Client: The target is the chaperone protein YajL from Eubacteriales: MSKIAVLCNDGVEEIECLTVVDFCRRAGIEVLTVSVTGKRQIMGAHQICFHADEVYNDMNFEEFDGIVYPGGPGTGVLGEKPGVKELAQKFLNSGKMLAAICAAPGMISETGILKEKHATGYPGCNPQGGAIWSEDTAVTDGNLITGKGPGAAAEFSIAIIRYLEGDAKADAIRTSTMMP

The starting design is this minibinder: QLSDEEKAERAAREFGISREDFEKFKAFAKRHKYKLSQFKDANAPLAQMFFTYFLNAKRFGWLDR

Co-folded model of the target and the binder:
Amino acid sequence: MSKIAVLCNDGVEEIECLTVVDFCRRAGIEVLTVSVTGKRQIMGAHQICFHADEVYNDMNFEEFDGIVYPGGPGTGVLGEKPGVKELAQKFLNSGKMLAAICAAPGMISETGILKEKHATGYPGCNPQGGAIWSEDTAVTDGNLITGKGPGAAAEFSIAIIRYLEGDAKADAIRTSTMMP
Amino acid sequence: QLSDEEKAERAAREFGISREDFEKFKAFAKRHKYKLSQFKDANAPLAQMFFTYFLNAKRFGWLDR
């Protein structure tokens, strides 16, 4: 069964972060929420407070099959934490799953890693650096998965499950969560 | 002809951010890596998202977080 990390910062979009966690755990995927703030407490963009499973500084990411960057108004601060953008580059370049939603595709694209990749994101935070823009709710391009924003969180999560565990698991979770 | 700052102030006022709070808004936006040019239209999704975040941060005492 796959193992993924979901990065968390103050100002994270709660729907995007927690839908990924909820849906992926339903699929049997091992999901760790990882705080980049130095403490486990996370204050979401809409004041939903939760505790992450781990703190970023002490983690070895080599055992993870994928990494997820949720969006929200705190995404710029997330991107300024040492090593956070480089971690996205490591996952993508090693052939592991990289997933980003809302403002996060724009943030991770600042390093140029999305060149010639099909991607989406939040209007005004469009991925740059030669990314090929798509208007789809969620976009899969090889090991890269991107989503538009909070209304896309369910489709984004299903795309992650489909990538990691296959069509049958993704379809089962889509059905059991009452998605159209 | 309005500057980007003047347009952002107008949009912030329209959304409900007072003139007194606009200096705090500018500092908050800069710390979050946003440019004032991104806030010229109060109806744009990005502007609404960040104006809401600012007002909630102020309401709950987190502007310096």
């Amino acid at each position: 069964m796959s193992k993924i990390a979901v990065l968390c910062n103050d100002g994270v979009e709660e729907i995007e972060c927690l839908t990924v966690v909820d849906f992926c755990r339903r699929a049997g995927i091992e999901v760790l929420t990882v705080s980049v703030t130095g403490k486990r407490q996370i204050m979401g963009a809409h004041q939903i407070c939760f505790h992450a499973d781990e703190v970023y500084n002490d983690m070895n990411f080599e055992e993870f099959d994928g990494i997820v960057y949720p969006g929200g108004p705190g995404t710029g601060v997330l991107g300024e934490k040492p090593g956070v953008k480089e971690l996205a580059q490591k996952f993508l370049n090693s052939g592991k799953m990289l997933a980003a939603i809302c403002a996060a595709p724009g943030m991770i694209s600042e390093t140029g890693i999305l060149k010639e990749k099909h991607a989406t994101g939040y209007p005004g935070c469009n991925p740059q650096g030669g990314a090929i823009w798509s208007e789809d709710t969620a976009v899969t391009d090889g090991n890269l998965i991107t989503g538009k924003g909070p209304g896309a969180a369910a489709e984004f999560s299903i795309a992650i499950i489909r990538y990691l565990e296959g069509d049958a698991k993704a379809d089962a979770i889509r059905t059991s969560t009452m998605m159209p | 002809q309005l500057s980007d700052e003047e347009k952002a102030e107008r949009a912030a006022r329209e959304f409900g951010i007072s003139r007194e709070d606009f200096e705090k808004f500018k500092a908050f936006a800069k710390r979050h890596k946003y440019k004032l040019s991104q806030f010229k239209d109060a109806n744009a999704p990005l502007a609404q998202m960040f104006f809401t975040y600012f007002l909630n941060a102020k309401r709950f005492g987190w502007l310096d977080r």

Consultant: Every structure and effect discussed here comes from a computer prediction, not a measurement.

Client: In the first round, what's the likely effect of glycine in place of the binder's Lys33 and glutamine in place of Tyr34?

Consultant: Likely a loss in binding, so the starting design remains our template. In that design, these loop residues hold the target: Lys33 rests against its Gly76 and Glu80, and Tyr34 hydrogen-bonds to its Pro73 backbone. The variant has no reliable placement, and either mutation could be responsible.

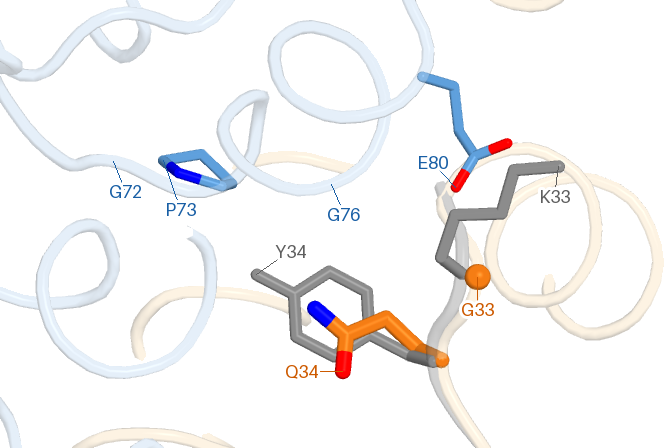
Gln34 and Gly33, overlaid on the earlier pose near target Pro73, Gly76 and Glu80, with old side chains gray, new ones orange and target residues blue. In every panel, a dashed line is a polar contact in that particular model; only those that persist from model to model count as bonds in the text.

Client: Does phenylalanine in place of both His32 and Tyr53 make a weaker binder?

Consultant: Not weaker, just about equivalent in the prediction, and the template stays. In helix 2, Phe32 keeps the target's Val77 and adds Gly74. In helix 3, Phe53 covers the target's Gly11, Ala45 and Pro73 as tyrosine does, suggesting the ring matters more than the hydroxyl. Elsewhere, binder Leu46 leaves target Gly124, and binder Arg65 loses its salt bridge to target Asp10.

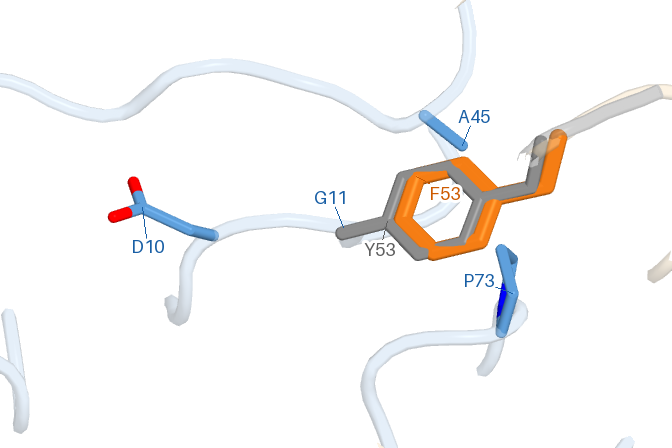
Phenylalanine in place of Tyr53, beside target Gly11, Ala45 and Pro73.

Client: Should glutamate in place of Gln38, with glutamine in place of Pro45, be avoided?

Consultant: Yes, predicted binding drops, and neither is kept. Loop residue Gln38 only grazes the target's Gly124, and glutamate loses that touch. In helix 3, Gln45 preserves proline's packing and backbone hydrogen bond with target Tyr122, and adds Pro123. These contacts don't readily explain the drop.

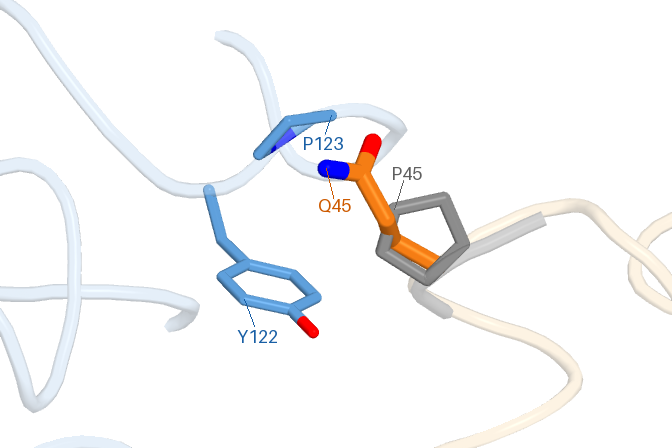
Glutamine in place of Pro45, near target Tyr122 and Pro123.

Client: Does the template's binding hold with lysine in place of Arg31, alanine in place of Pro45 and glutamine in place of Arg65?

Consultant: It is predicted to hold about level, so the template stands. Position 31, in helix 2, skims the target's Val77 either way. Ala45 keeps the hydrogen bond to target Tyr122, which uses the binder's backbone. At the tail, Gln65 gives up target Asp10 and Met43, but also removes a positive charge near target Lys39, which may compensate.

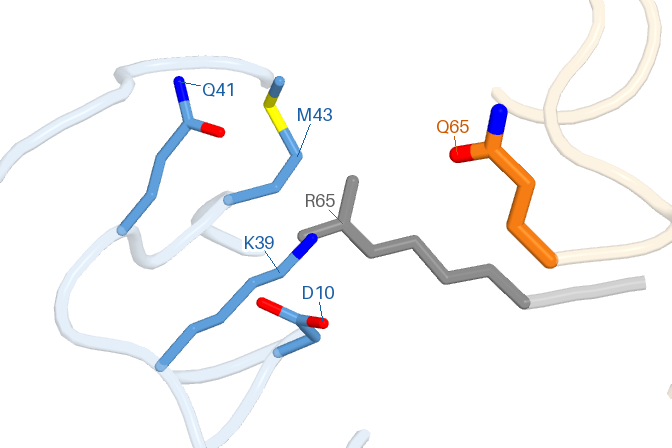
Glutamine in place of Arg65, near target Asp10, Lys39 and Met43.

Client: What would you expect from tyrosine in place of Gln38 and isoleucine in place of Phe50?

Consultant: Likely a loss in binding, leaving the template unchanged. Tyr38 still only brushes the target's Gly124. Phe50, in helix 3, lies against target Pro73, while the shorter isoleucine makes no lasting contact. Aromatic rings pack well on proline, so that is the likelier cause, though it isn't isolated.

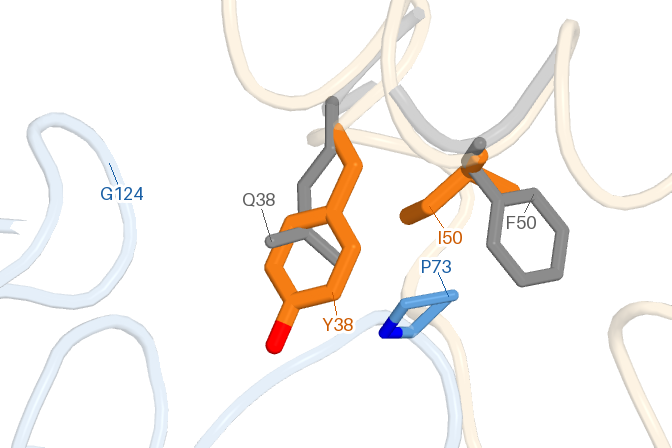
Isoleucine in place of Phe50 and tyrosine in place of Gln38, with target Pro73 and Gly124.

Client: Is binding weakened by tyrosine in place of Asn56, leucine in place of Phe60 and histidine in place of Trp62?

Consultant: Not weakened; it is predicted to be stronger, and this becomes the template. In helix 3, Tyr56 touches the target's Gln47 less than asparagine does, while Leu60 maintains its contact there. In the following loop, His62 still meets target Met43 and replaces tryptophan's packing against Gln47 with a hydrogen bond. Binder Arg65 also gains one to target Gln41. Better polar pairing may explain the gain, but the mutations share the credit.

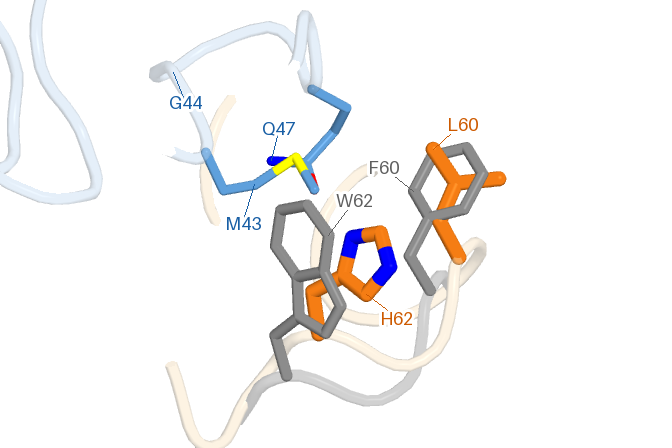
Histidine in place of Trp62 and leucine in place of Phe60, beside target Met43 and Gln47.

Client: Should I steer clear of asparagine in place of both His32 and His62?

Consultant: No, the pair boosts predicted binding and is carried forward. Asn32 stays against the target's Val77. Asn62 lets go of target Met43 but keeps the hydrogen bond to Gln47, a natural pairing of amides. No contact is added, so the reason for the gain is unclear.

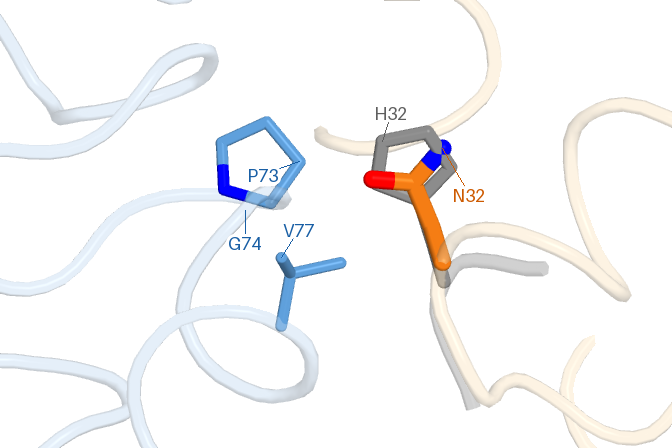
Asparagine in place of His32, near target Pro73, Gly74 and Val77.

Client: Compare the template with a variant carrying glutamine in place of Arg31, leucine in place of Met49 and tryptophan in place of Tyr56.

Consultant: The variant falls short in predicted binding and is set aside. Positions 31 and 56 remain marginal. Met49, in helix 3, spans the target's Gly72, Pro73 and Tyr122; leucine misses Gly72, although binder Leu46 picks up target Cys125. Methionine's long, flexible chain may fit this spot better.

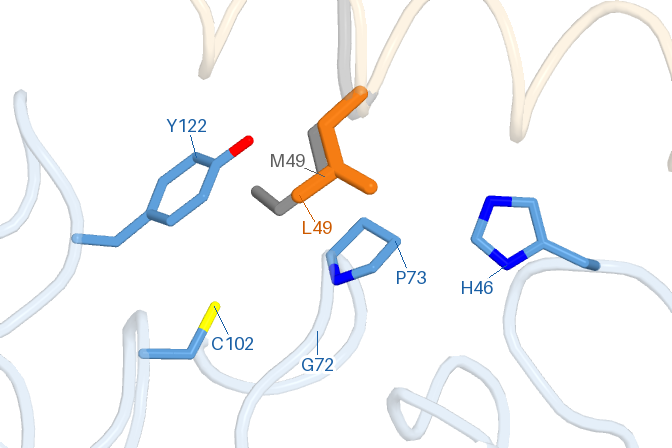
Leucine in place of Met49, among target Gly72, Pro73 and Tyr122.

Client: What's the likely effect of phenylalanine in place of both Tyr53 and Asn62?

Consultant: Likely a large loss in binding, so neither is adopted. No dependable bound arrangement emerges. Phe53 was tolerated in an earlier background, which points toward position 62, where phenylalanine's side chain cannot hydrogen-bond to the target's Gln47. The combination could also be at fault.

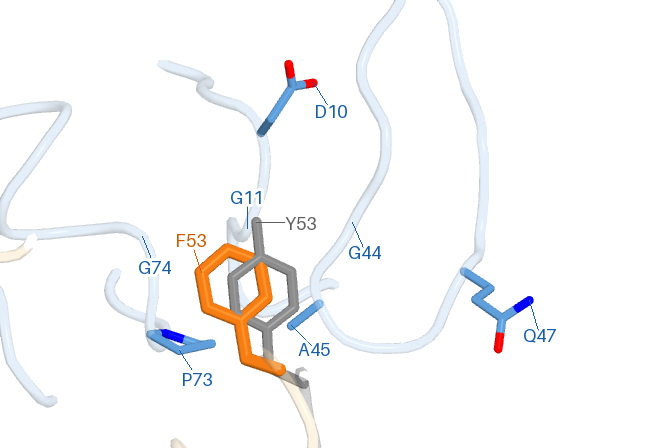
Phenylalanine in place of Tyr53, with target Gly11, Ala45, Gln47 and Pro73.

Client: I was wondering whether glutamate in place of Tyr34, leucine in place of Tyr53 and methionine in place of Leu60 make a weaker binder.

Consultant: Yes, a far weaker one by prediction, and the template stays. Its Tyr34 and Tyr53 both lie against the target's Pro73, and its Leu60 against target Gln47. The variant can't be placed with confidence, plausibly because two rings leave that proline at once.

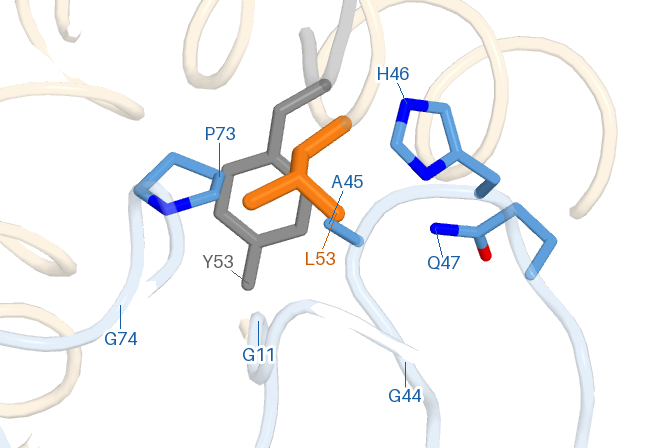
Leucine in place of Tyr53, overlaid on the earlier pose near target Gly11, Ala45 and Pro73.

Client: Should serine in place of Gln1, with glutamine in place of Asn62, be avoided?

Consultant: Yes, modelled binding drops, so both are discarded. The binder's first residue has no stable contact either way. Gln62, one carbon longer than asparagine, meets the target's Met43 but loses the hydrogen bond to Gln47. That probably outweighs binder Tyr56 settling closer to Gln47.

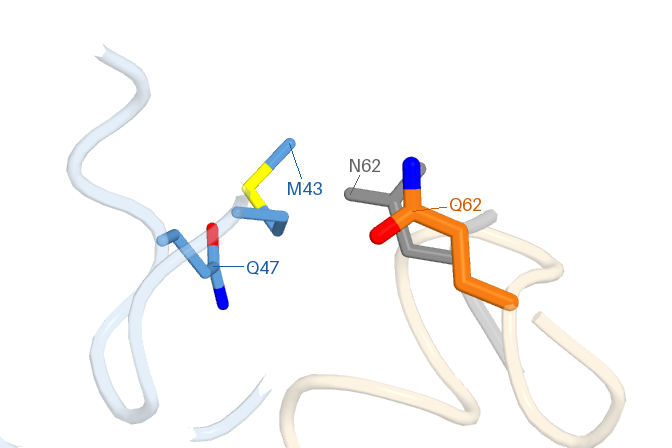
Glutamine in place of Asn62, beside target Met43 and Gln47.

Client: Determine how binding compares with phenylalanine in place of Tyr34, lysine in place of Phe50 and arginine in place of Asn62.

Consultant: It is predicted to fall far short of the template, which stands. Phe34 still touches the target's Pro73 but has no hydroxyl to bond with its backbone, and the charged Lys50 hardly reaches it. Arg62 keeps the bond to target Gln47 and adds Met43, while binder Lys33 and Leu46 gain contacts too. The loosened hold on Pro73 therefore seems the main cost.

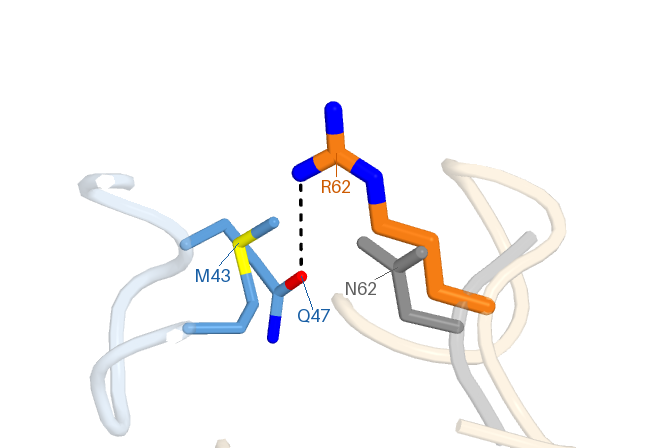
Arginine in place of Asn62, beside target Met43 and Gln47.

Client: What's likely with tryptophan in place of Tyr34 and phenylalanine in place of Leu60?

Consultant: Likely a gain in binding, making this the template. Trp34 keeps both the packing and the hydrogen bond at the target's Pro73, since its ring NH can donate as a hydroxyl does, and its broader ring reaches Cys125. Binder Lys33 adds target Val77. Phe60 restores the original residue, still against target Gln47. The contacts suggest tryptophan drives the gain, though it isn't tested alone.

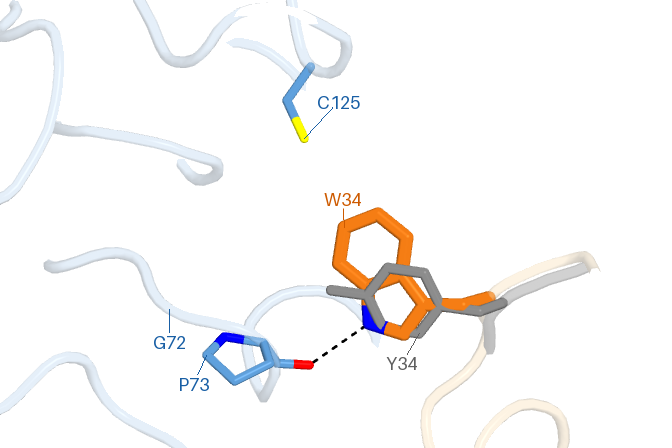
Tryptophan in place of Tyr34, with target Gly72, Pro73 and Cys125.

Client: Do leucine in place of Arg31, valine in place of Trp34 and valine in place of Met49 weaken the binder?

Consultant: Yes, predicted binding is far weaker, and none is kept. The model finds no convincing fit. Arg31 is peripheral, but valine is probably too short to replace either Trp34 or Met49 around the target's Pro73, and its side chain offers no hydrogen bond.

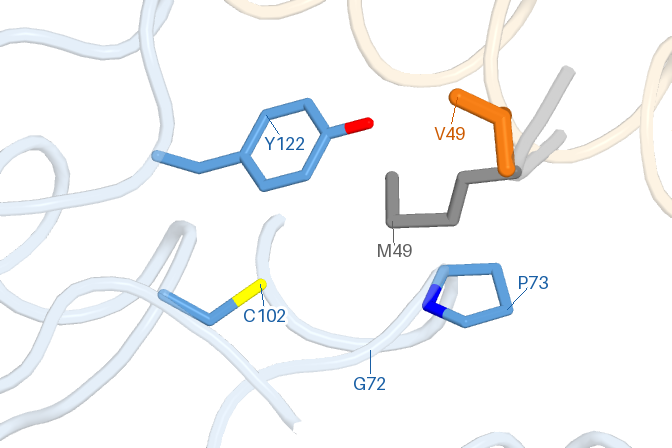
Valine in place of Met49, near target Gly72, Pro73 and Tyr122.

Client: Should I avoid methionine in place of Asn32, isoleucine in place of Met49 and arginine in place of Tyr53?

Consultant: Yes, predicted binding drops sharply, so the template stays. Its Asn32 only skirts the target's Pro73 to Val77 stretch, whereas Met49 and Tyr53 fit closely around Pro73. The variant has no trustworthy placement. A branched residue at 49 and a charge on a largely nonpolar patch at 53 are both plausible causes.

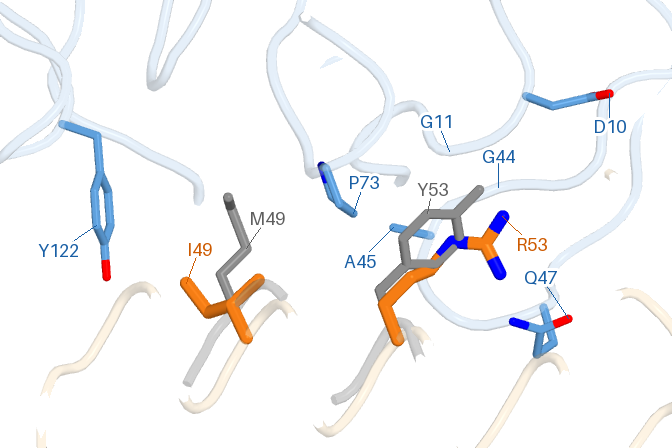
Arginine in place of Tyr53 and isoleucine in place of Met49, with target Gly11, Ala45, Pro73 and Tyr122.

Client: Which design comes out best overall?

Consultant: The one from round thirteen, with a confidently modelled interface and far better predicted binding than the start. It carries Asn32, Trp34, Tyr56 and Asn62: QLSDEEKAERAAREFGISREDFEKFKAFAKRNKWKLSQFKDANAPLAQMFFTYFLYAKRFGNLDR

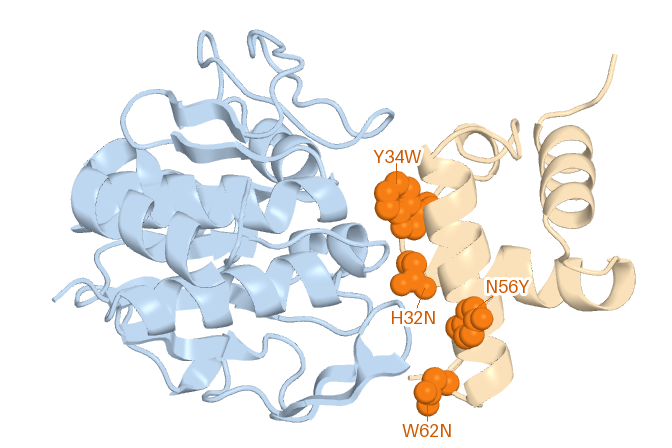
The final complex, with the target pale blue, the binder pale orange and side chains that differ from the start as orange spheres.

Client: So what does this target want from a binder?

Consultant: The predictions favor surrounding the target's Pro73 with large side chains: a hydrogen-bonding aromatic at binder position 34, preferably tryptophan, methionine at 49, and aromatic rings at 50 and 53. Alongside, binder Pro45 and Leu46 cover target Tyr122, and Lys33 lies against the target helix bearing Val77 and Glu80.

At the target's Gln47, they favor a hydrophobic residue at binder position 60 and a compact hydrogen-bonding one at 62, with asparagine in the best design. Binder Arg65 pairs with target Asp10 and Gln41, but appears replaceable.

They disfavor shortening or charging the side chains around Pro73, or giving up the hydrogen bonds from binder positions 34 and 62. Because the mutations came in groups, each of these preferences is an inference.